Our target is Spaetzle, the Drosophila melanogaster protein that activates the Toll receptor. The site we are looking at is a stretch of strands and adjoining loops, and the candidate partner is a minibinder of 87 residues.

Here is the target sequence: VGGSDERFLCRSIRKLVYPKKGLRADDTWQLIVNNDEYKQAIQIEECEGADQPCDFAANFPQSYNPICKQHYTQQTLASIKSDGELDVVQNSFKIPSCCKCALKTGLEHHHHHH

And here is the starting binder: MKEKMKELVKKIIEILEKEESFKAYIVAGILRNYLEELENGIKPEEVSKFVNSPYDAEDMEMIKKIMKNNKEIQKLLDELIELIRKQ

The two are predicted to dock like this:
Amino acid sequence: VGGSDERFLCRSIRKLVYPKKGLRADDTWQLIVNNDEYKQAIQIEECEGADQPCDFAANFPQSYNPICKQHYTQQTLASIKSDGELDVVQNSFKIPSCCKCALKTGLEHHHHHH
Amino acid sequence: MKEKMKELVKKIIEILEKEESFKAYIVAGILRNYLEELENGIKPEEVSKFVNSPYDAEDMEMIKKIMKNNKEIQKLLDELIELIRKQ
Repeated sequence: VGGSDERFLCRSIRKLVYPKKGLRADDTWQLIVNNDEYKQAIQIEECEGADQPCDFAANFPQSYNPICKQHYTQQTLASIKSDGELDVVQNSFKIPSCCKCALKTGLEHHHHHH
Repeated sequence: MKEKMKELVKKIIEILEKEESFKAYIVAGILRNYLEELENGIKPEEVSKFVNSPYDAEDMEMIKKIMKNNKEIQKLLDELIELIRKQ
């Protein structure tokens, strides 16, 4: 396997997980179904240095602030509801999906009337 | 204390596996994951801020609510939760 000649400005780790519980968009935790016969695998990608400067930050124009940002996606998984007769439901969970270098360019827009 | 917790979890799983209900099957799977956690610990790379936080007493309280119609399991879960909270 040869190396890549691409370099990303934010380092991240991709991993396959079988989630046992997950965080919903409303920040509540919920138990997730994962058994020997019913496995739910998801791939996640987490920033190694979320909210830290991107690689080569010093090489950006001084008016920019390049920061690594964790992005998320919604993913539906079978989970456990704690009431009613039907206790297994499909719910949407907040899943780390990628790490992107974000630039703030607001300083370029501060020059106005005078 | 951890050996008693494993014993309680195993007893609950045995009871659940004798039931022929989908709910009991799913809950047994969660408890088998918890038993593995008690036996082998959690690999740091498997823990995420957004998924796979370690199981805690509140998770067992949720299982208790799910299994509200089984008094034997309720008693065993009460013992287990007490032990978890004493850790």

The structures and binding effects all come from computer prediction, so treat them as plausible estimates that no experiment has checked.

The binder presents its second helix, a long loop and its third helix. The helices face a hydrophobic patch on the target, made of L31, V33, I80 and V88. The loop runs past target P19, K20, K21 and L23, and reaches K15 and E46. Each round makes one edit to the running best, and the edited residue always belongs to the binder.

We begin in the loop with K49H, where the lysine only grazes target L23, W29 and E46. Computed binding stays about level. The histidine just brushes target W29, so one marginal contact seems to have replaced another. We keep the starting design.

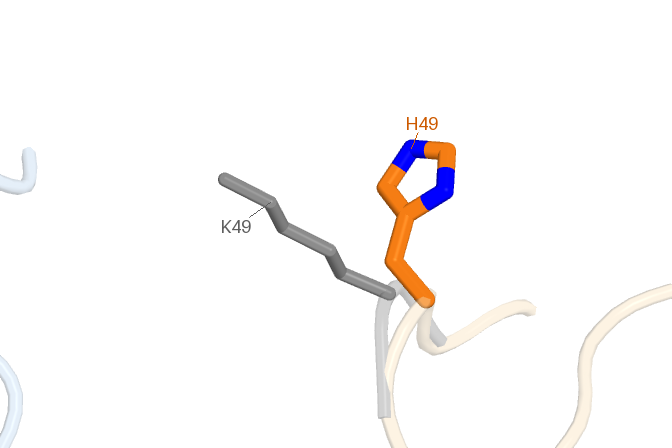
The binder edit K49H, with the old side chain in gray and the new one in orange; target residues are blue in these close-ups, though none is near enough to appear here. Each close-up shows one of several predicted models, with close polar atoms joined by dashes; only those that persist from model to model count as bonds in the text.

Next is F22W, in the second helix, where the phenylalanine rests against target V88. There is no clear predicted gain or loss. Tryptophan reaches target L86 as well, while binder E37 loses its salt bridge to target K20. The larger ring appears to fit without adding much, and we leave it behind.

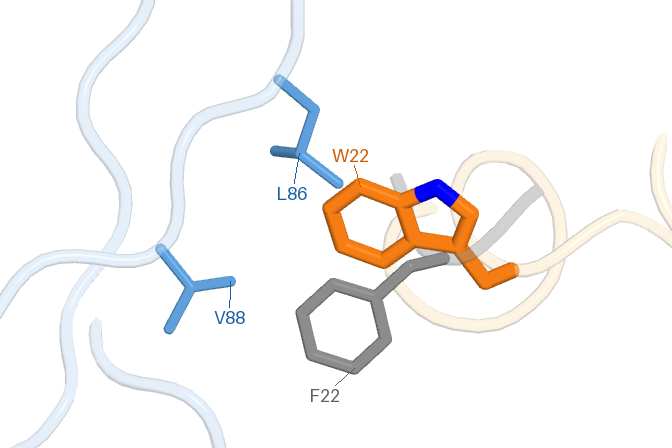
F22W beside target L86 and V88.

Further along that helix comes I30D. The isoleucine sits against target L31 and I80. This edit is predicted to destabilize the complex, and we drop it. Aspartate makes only glancing contact with those residues and with target K20 and I32. Probably we have given up hydrophobic packing and put a charge where it is poorly solvated.

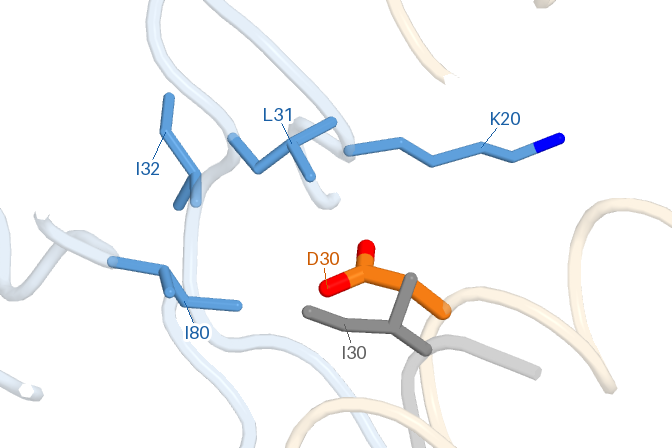
I30D with target K20, L31, I32 and I80.

Back in the loop, S48V replaces a serine that hydrogen-bonds to target E46. Computed binding hardly moves. Valine leans on target I44 and P96, while binder F50 loses touch with P96. The exchange of polar for nonpolar contact looks roughly even, and the serine stays.

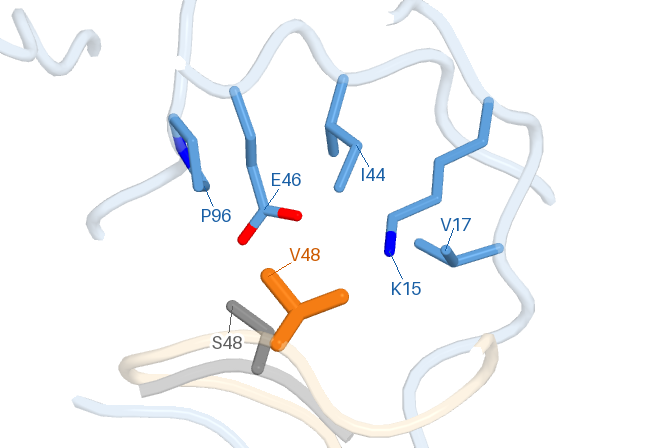
S48V among target K15, V17, I44, E46 and P96.

Now take F50N. This loop phenylalanine lies against target L23, Y72 and P96, and its backbone hydrogen-bonds to that of L23. Computed binding goes up, and this becomes the running best. Asparagine keeps both interactions with L23 and adds a hydrogen bond to the backbone of target K94. Nearby, binder S48 now bonds to target K15, and binder K49 bonds through its backbone to target E46 and settles against target Y72. The smaller, polar residue may let the whole loop seat itself more closely.

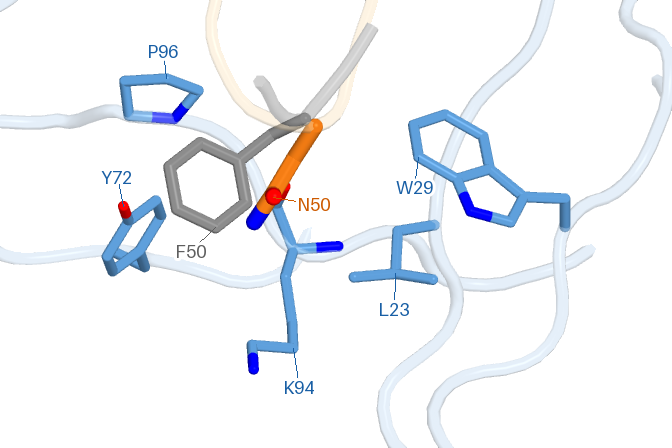
F50N with target L23, W29, Y72, K94 and P96.

On that design we try K49A, at the lysine that now meets target E46 and Y72. The predicted stability of the complex is essentially unchanged. Alanine loses Y72 but keeps the backbone bond to E46. As with histidine earlier, side-chain identity seems to matter little here, and the lysine remains.

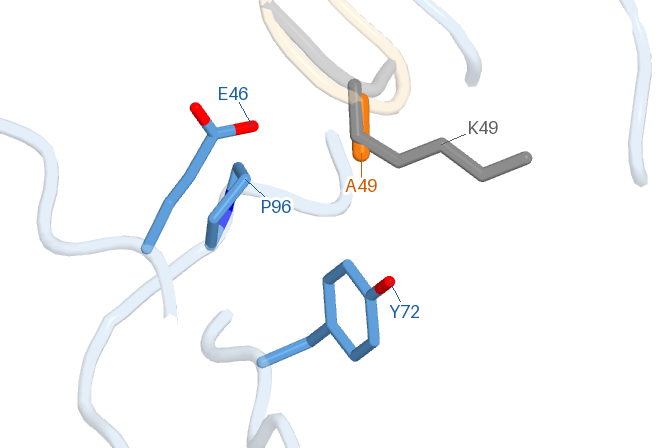
K49A near target E46, Y72 and P96.

Moving to the third helix, I66A shortens a residue that contacts target I80 and S82. Computed binding holds steady. Alanine merely skims target S82 and G84, while binder I63 picks up target L31. That may compensate, or position 66 may simply contribute little. The running best stands.

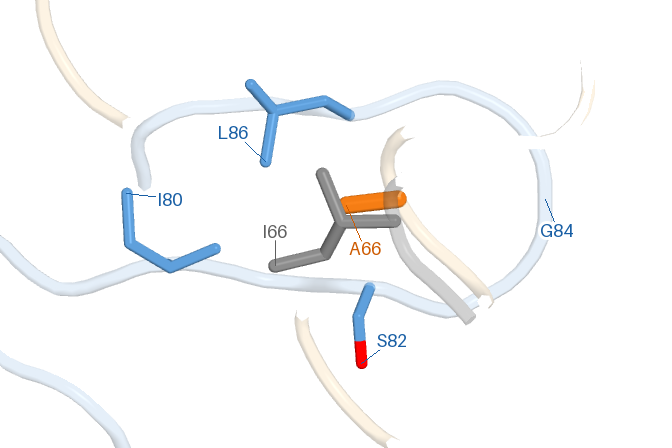
I66A with target I80, S82, G84 and L86.

With N52Y we return to the loop. The asparagine touches target P19, hydrogen-bonds to the backbone of target K20, and pairs backbone to backbone with target K21. The result is a predicted loss, so the asparagine stays. Tyrosine lies against K20 with those hydrogen bonds gone, and binder V51 shifts from target P19 to I95. The ring likely disturbs a loop conformation that asparagine helps to hold.

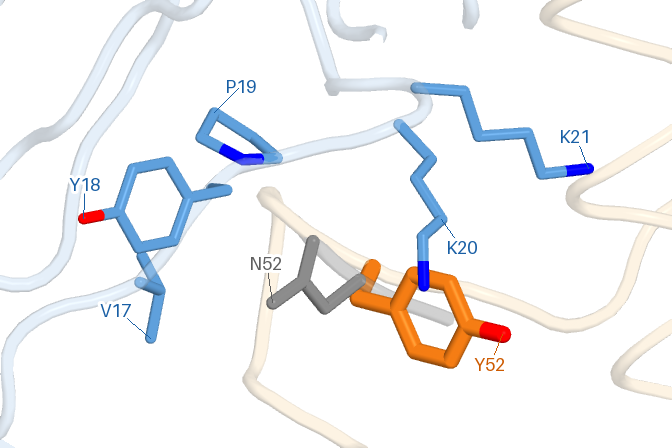
N52Y alongside target V17, Y18, P19, K20 and K21.

The next round is S48H, at the serine now bonded to target K15. Computed binding comes out much the same. Histidine contacts target K15, V17, I44 and E46, and hydrogen-bonds to E46. It touches more of the target to no evident benefit, and together with valine it suggests a tolerant position. We keep serine.

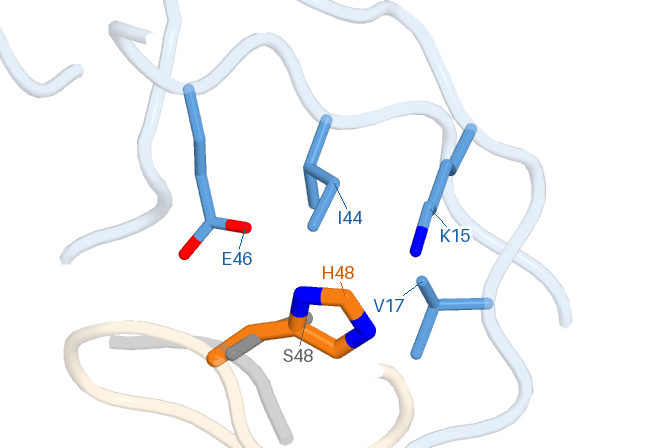
S48H with target K15, V17, I44 and E46.

In the third helix, M62L changes a methionine that rests on target L31. It is predicted neither to stabilize nor to destabilize the complex. Leucine keeps L31 and adds target S82, but binder I26, I30 and I66 all lose contact with target I80. The contacts don't explain why that costs so little. The edit is not carried forward.

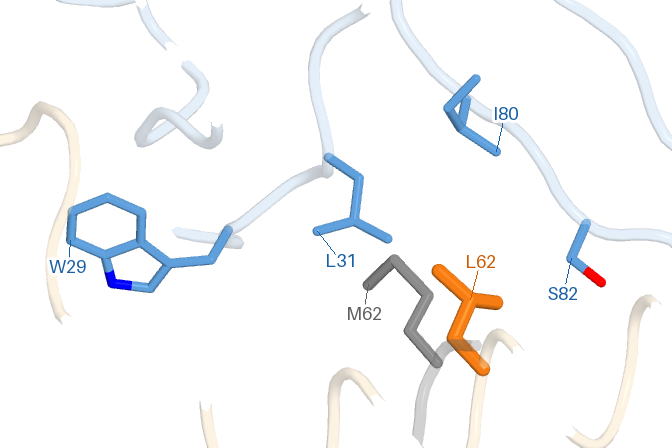
M62L near target W29, L31, I80 and S82.

One turn earlier is D59Y. The aspartate lies against target K21 and L31 and forms a salt bridge with K21. Computed binding goes down sharply, and the edit is discarded. Tyrosine touches target K20, K21 and L31, but cannot supply the charge. Binder I26 also loses target I80, and binder I30 loses L31. The missing salt bridge and the added bulk are both plausible causes.

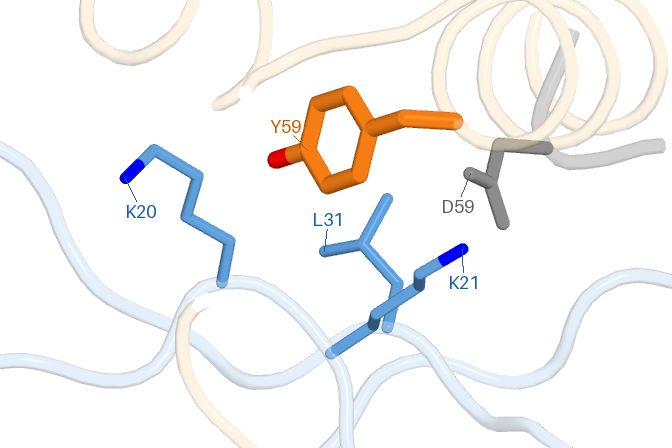
D59Y with target K20, K21 and L31.

Then comes I30Y, at the isoleucine facing target L31 and I80. Here we get a predicted loss and keep the isoleucine. Tyrosine retains both contacts and even hydrogen-bonds to the backbone of target I32, but binder Y55 and D59 come away from L31. The ring may crowd out its neighbours. Taken with aspartate, this suggests that the spot suits a nonpolar side chain of moderate size.

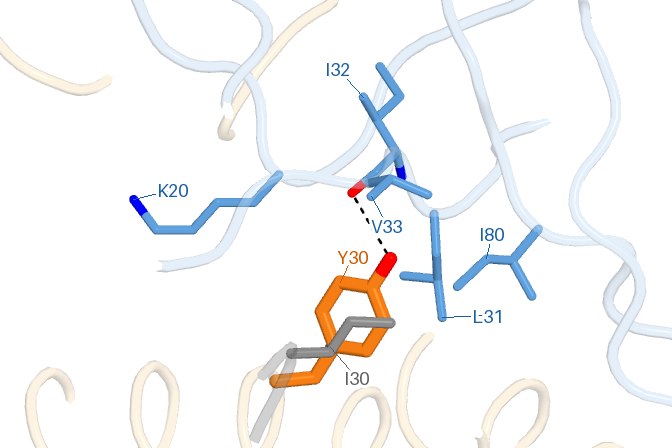
I30Y among target K20, L31, I32, V33 and I80.

For K23W, we take a second-helix lysine that currently touches target L86. Computed binding shows no real change. Tryptophan spreads over target L86, D87 and V88 and hydrogen-bonds to the backbone of L86. Perhaps this edge is too exposed for the extra coverage to count. The running best is unchanged.

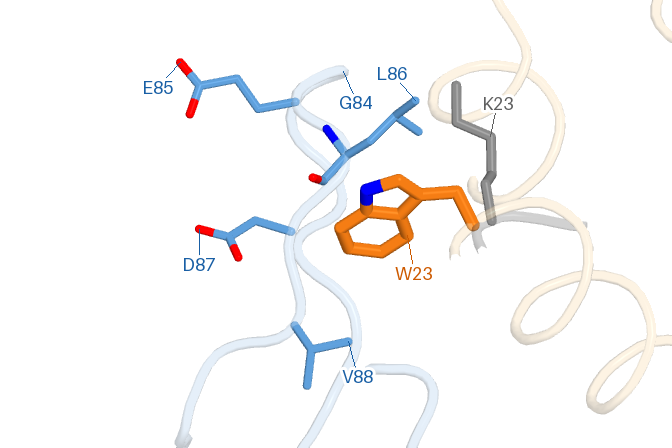
K23W with target G84, E85, L86, D87 and V88.

In the loop, V51Q replaces a valine that sits against target P19. The edit is predicted to destabilize the complex, and we set it aside. Glutamine keeps P19 and bonds to the backbone of target K94. However, binder S48 loses target K15 and binder K49 loses target Y72, both contacts that arrived with F50N. The longer side chain may pull the loop out of that arrangement.

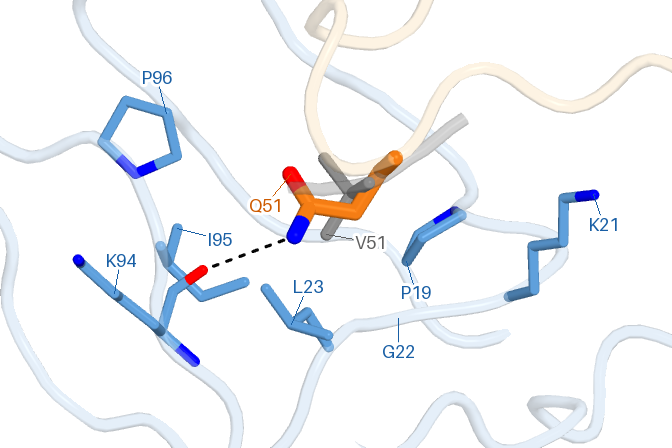
V51Q with target P19, K21, G22, L23, K94, I95 and P96.

Consider E37D, in the binder's second helix. In the running best, this glutamate has no consistent partner on the target. The predicted effect is neutral. Aspartate does form a salt bridge with target K20, but an exposed ion pair competes with water and may be worth little. Glutamate stays.

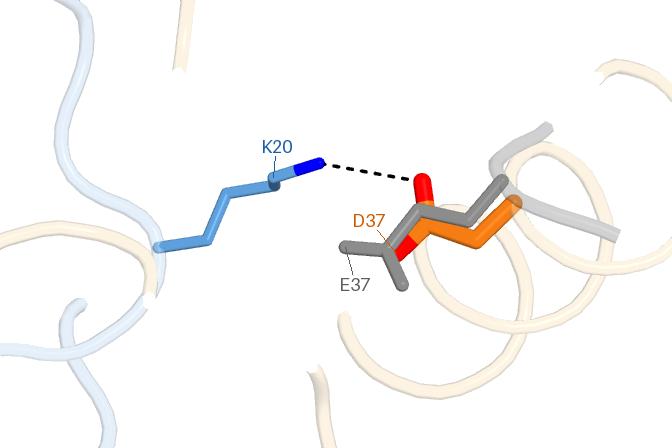
E37D and target K20.

Now D59W, at the aspartate that touches target L31 and pairs with target K21. The predicted loss is large, and we retain aspartate. Tryptophan contacts target K20, K21 and L31 without a salt bridge, while binder I30 loses target I80 and binder Y55 loses L31. Both aromatic replacements remove the charge and add bulk, so we cannot say which matters more.

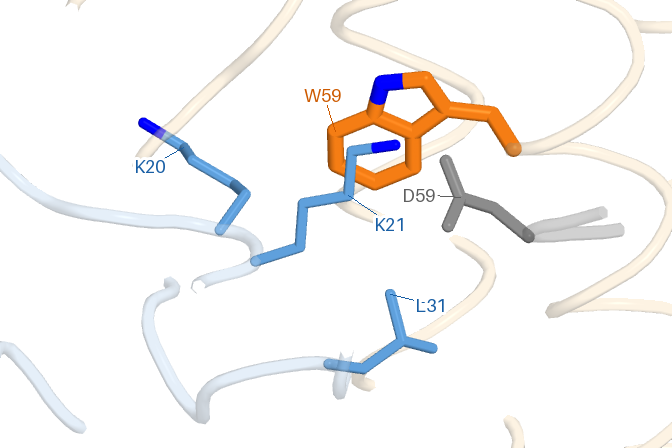
D59W with target K20, K21 and L31.

In the second helix, I26L alters an isoleucine nestled against target V33 and I80. This is predicted to stabilize the complex, and it joins F50N in the running best. Leucine touches the same residues. Around it, binder F22 moves from target V88 to D87, binder K23 also meets D87, binder Y25 gains target Y38, and binder I30 loses target L31. The contacts alone don't account for the gain, though leucine may fit better and generally favors a helix more than isoleucine does.

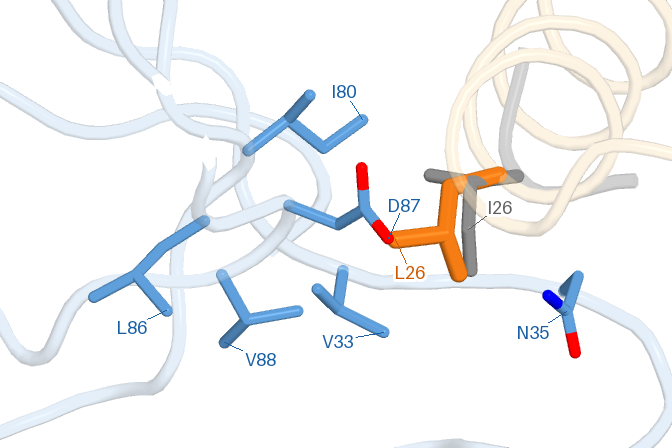
I26L among target V33, N35, I80, L86, D87 and V88.

From there we try F22S, with the phenylalanine now lying against target D87. Computed binding goes down, so the ring stays. Serine hydrogen-bonds to D87, but binder Y25 loses target Y38, and binder N33 and S48 lose hydrogen bonds to target N34 and E46, respectively. Since tryptophan was tolerated earlier, a large side chain probably helps to seat this end of the helix.

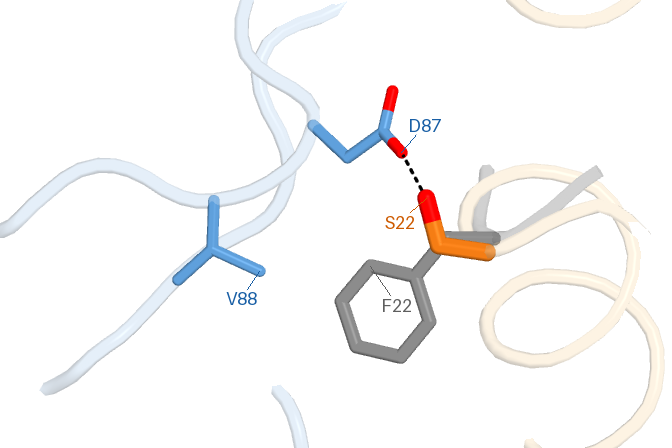
F22S with target D87 and V88.

The best design overall carries F50N and I26L. It shows a large predicted gain over the start, and its interface is modelled with confidence.

Its sequence is: MKEKMKELVKKIIEILEKEESFKAYLVAGILRNYLEELENGIKPEEVSKNVNSPYDAEDMEMIKKIMKNNKEIQKLLDELIELIRKQ

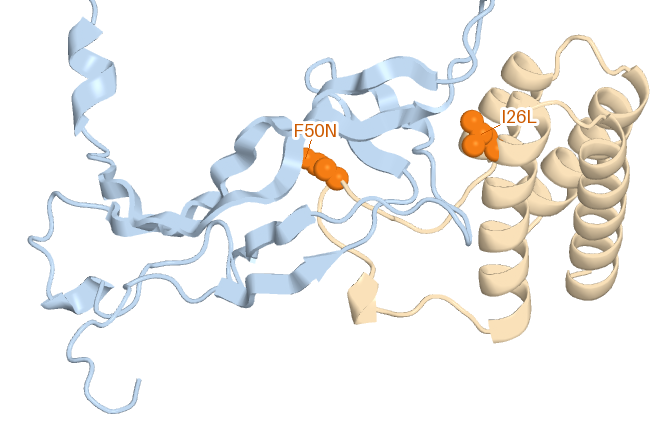
The whole final complex, with the target in pale blue, the binder in pale orange and the side chains that differ from the start as orange spheres.

So what does this target want from a binder? On its hydrophobic patch, the predictions favor medium-sized aliphatic side chains: leucine at binder position 26, against target V33 and I80, and isoleucine at 30, against I80. They favor a large aromatic at 22, and aspartate at 59, paired with target K21. In the binder's loop, they favor asparagines at 50 and 52, which hydrogen-bond to the target backbone at K94, L23, K20 and K21, with a compact valine between them against target P19.

Binder positions 23, 37, 48, 49, 62 and 66 tolerate the replacements tried, with no predicted gain. The predictions argue against bulky aromatics at 30, 52 and 59, aspartate at 30, glutamine at 51 and serine at 22. And a new hydrogen bond or a wider contact is no assurance of better predicted binding, so always check what the neighbouring residues lose.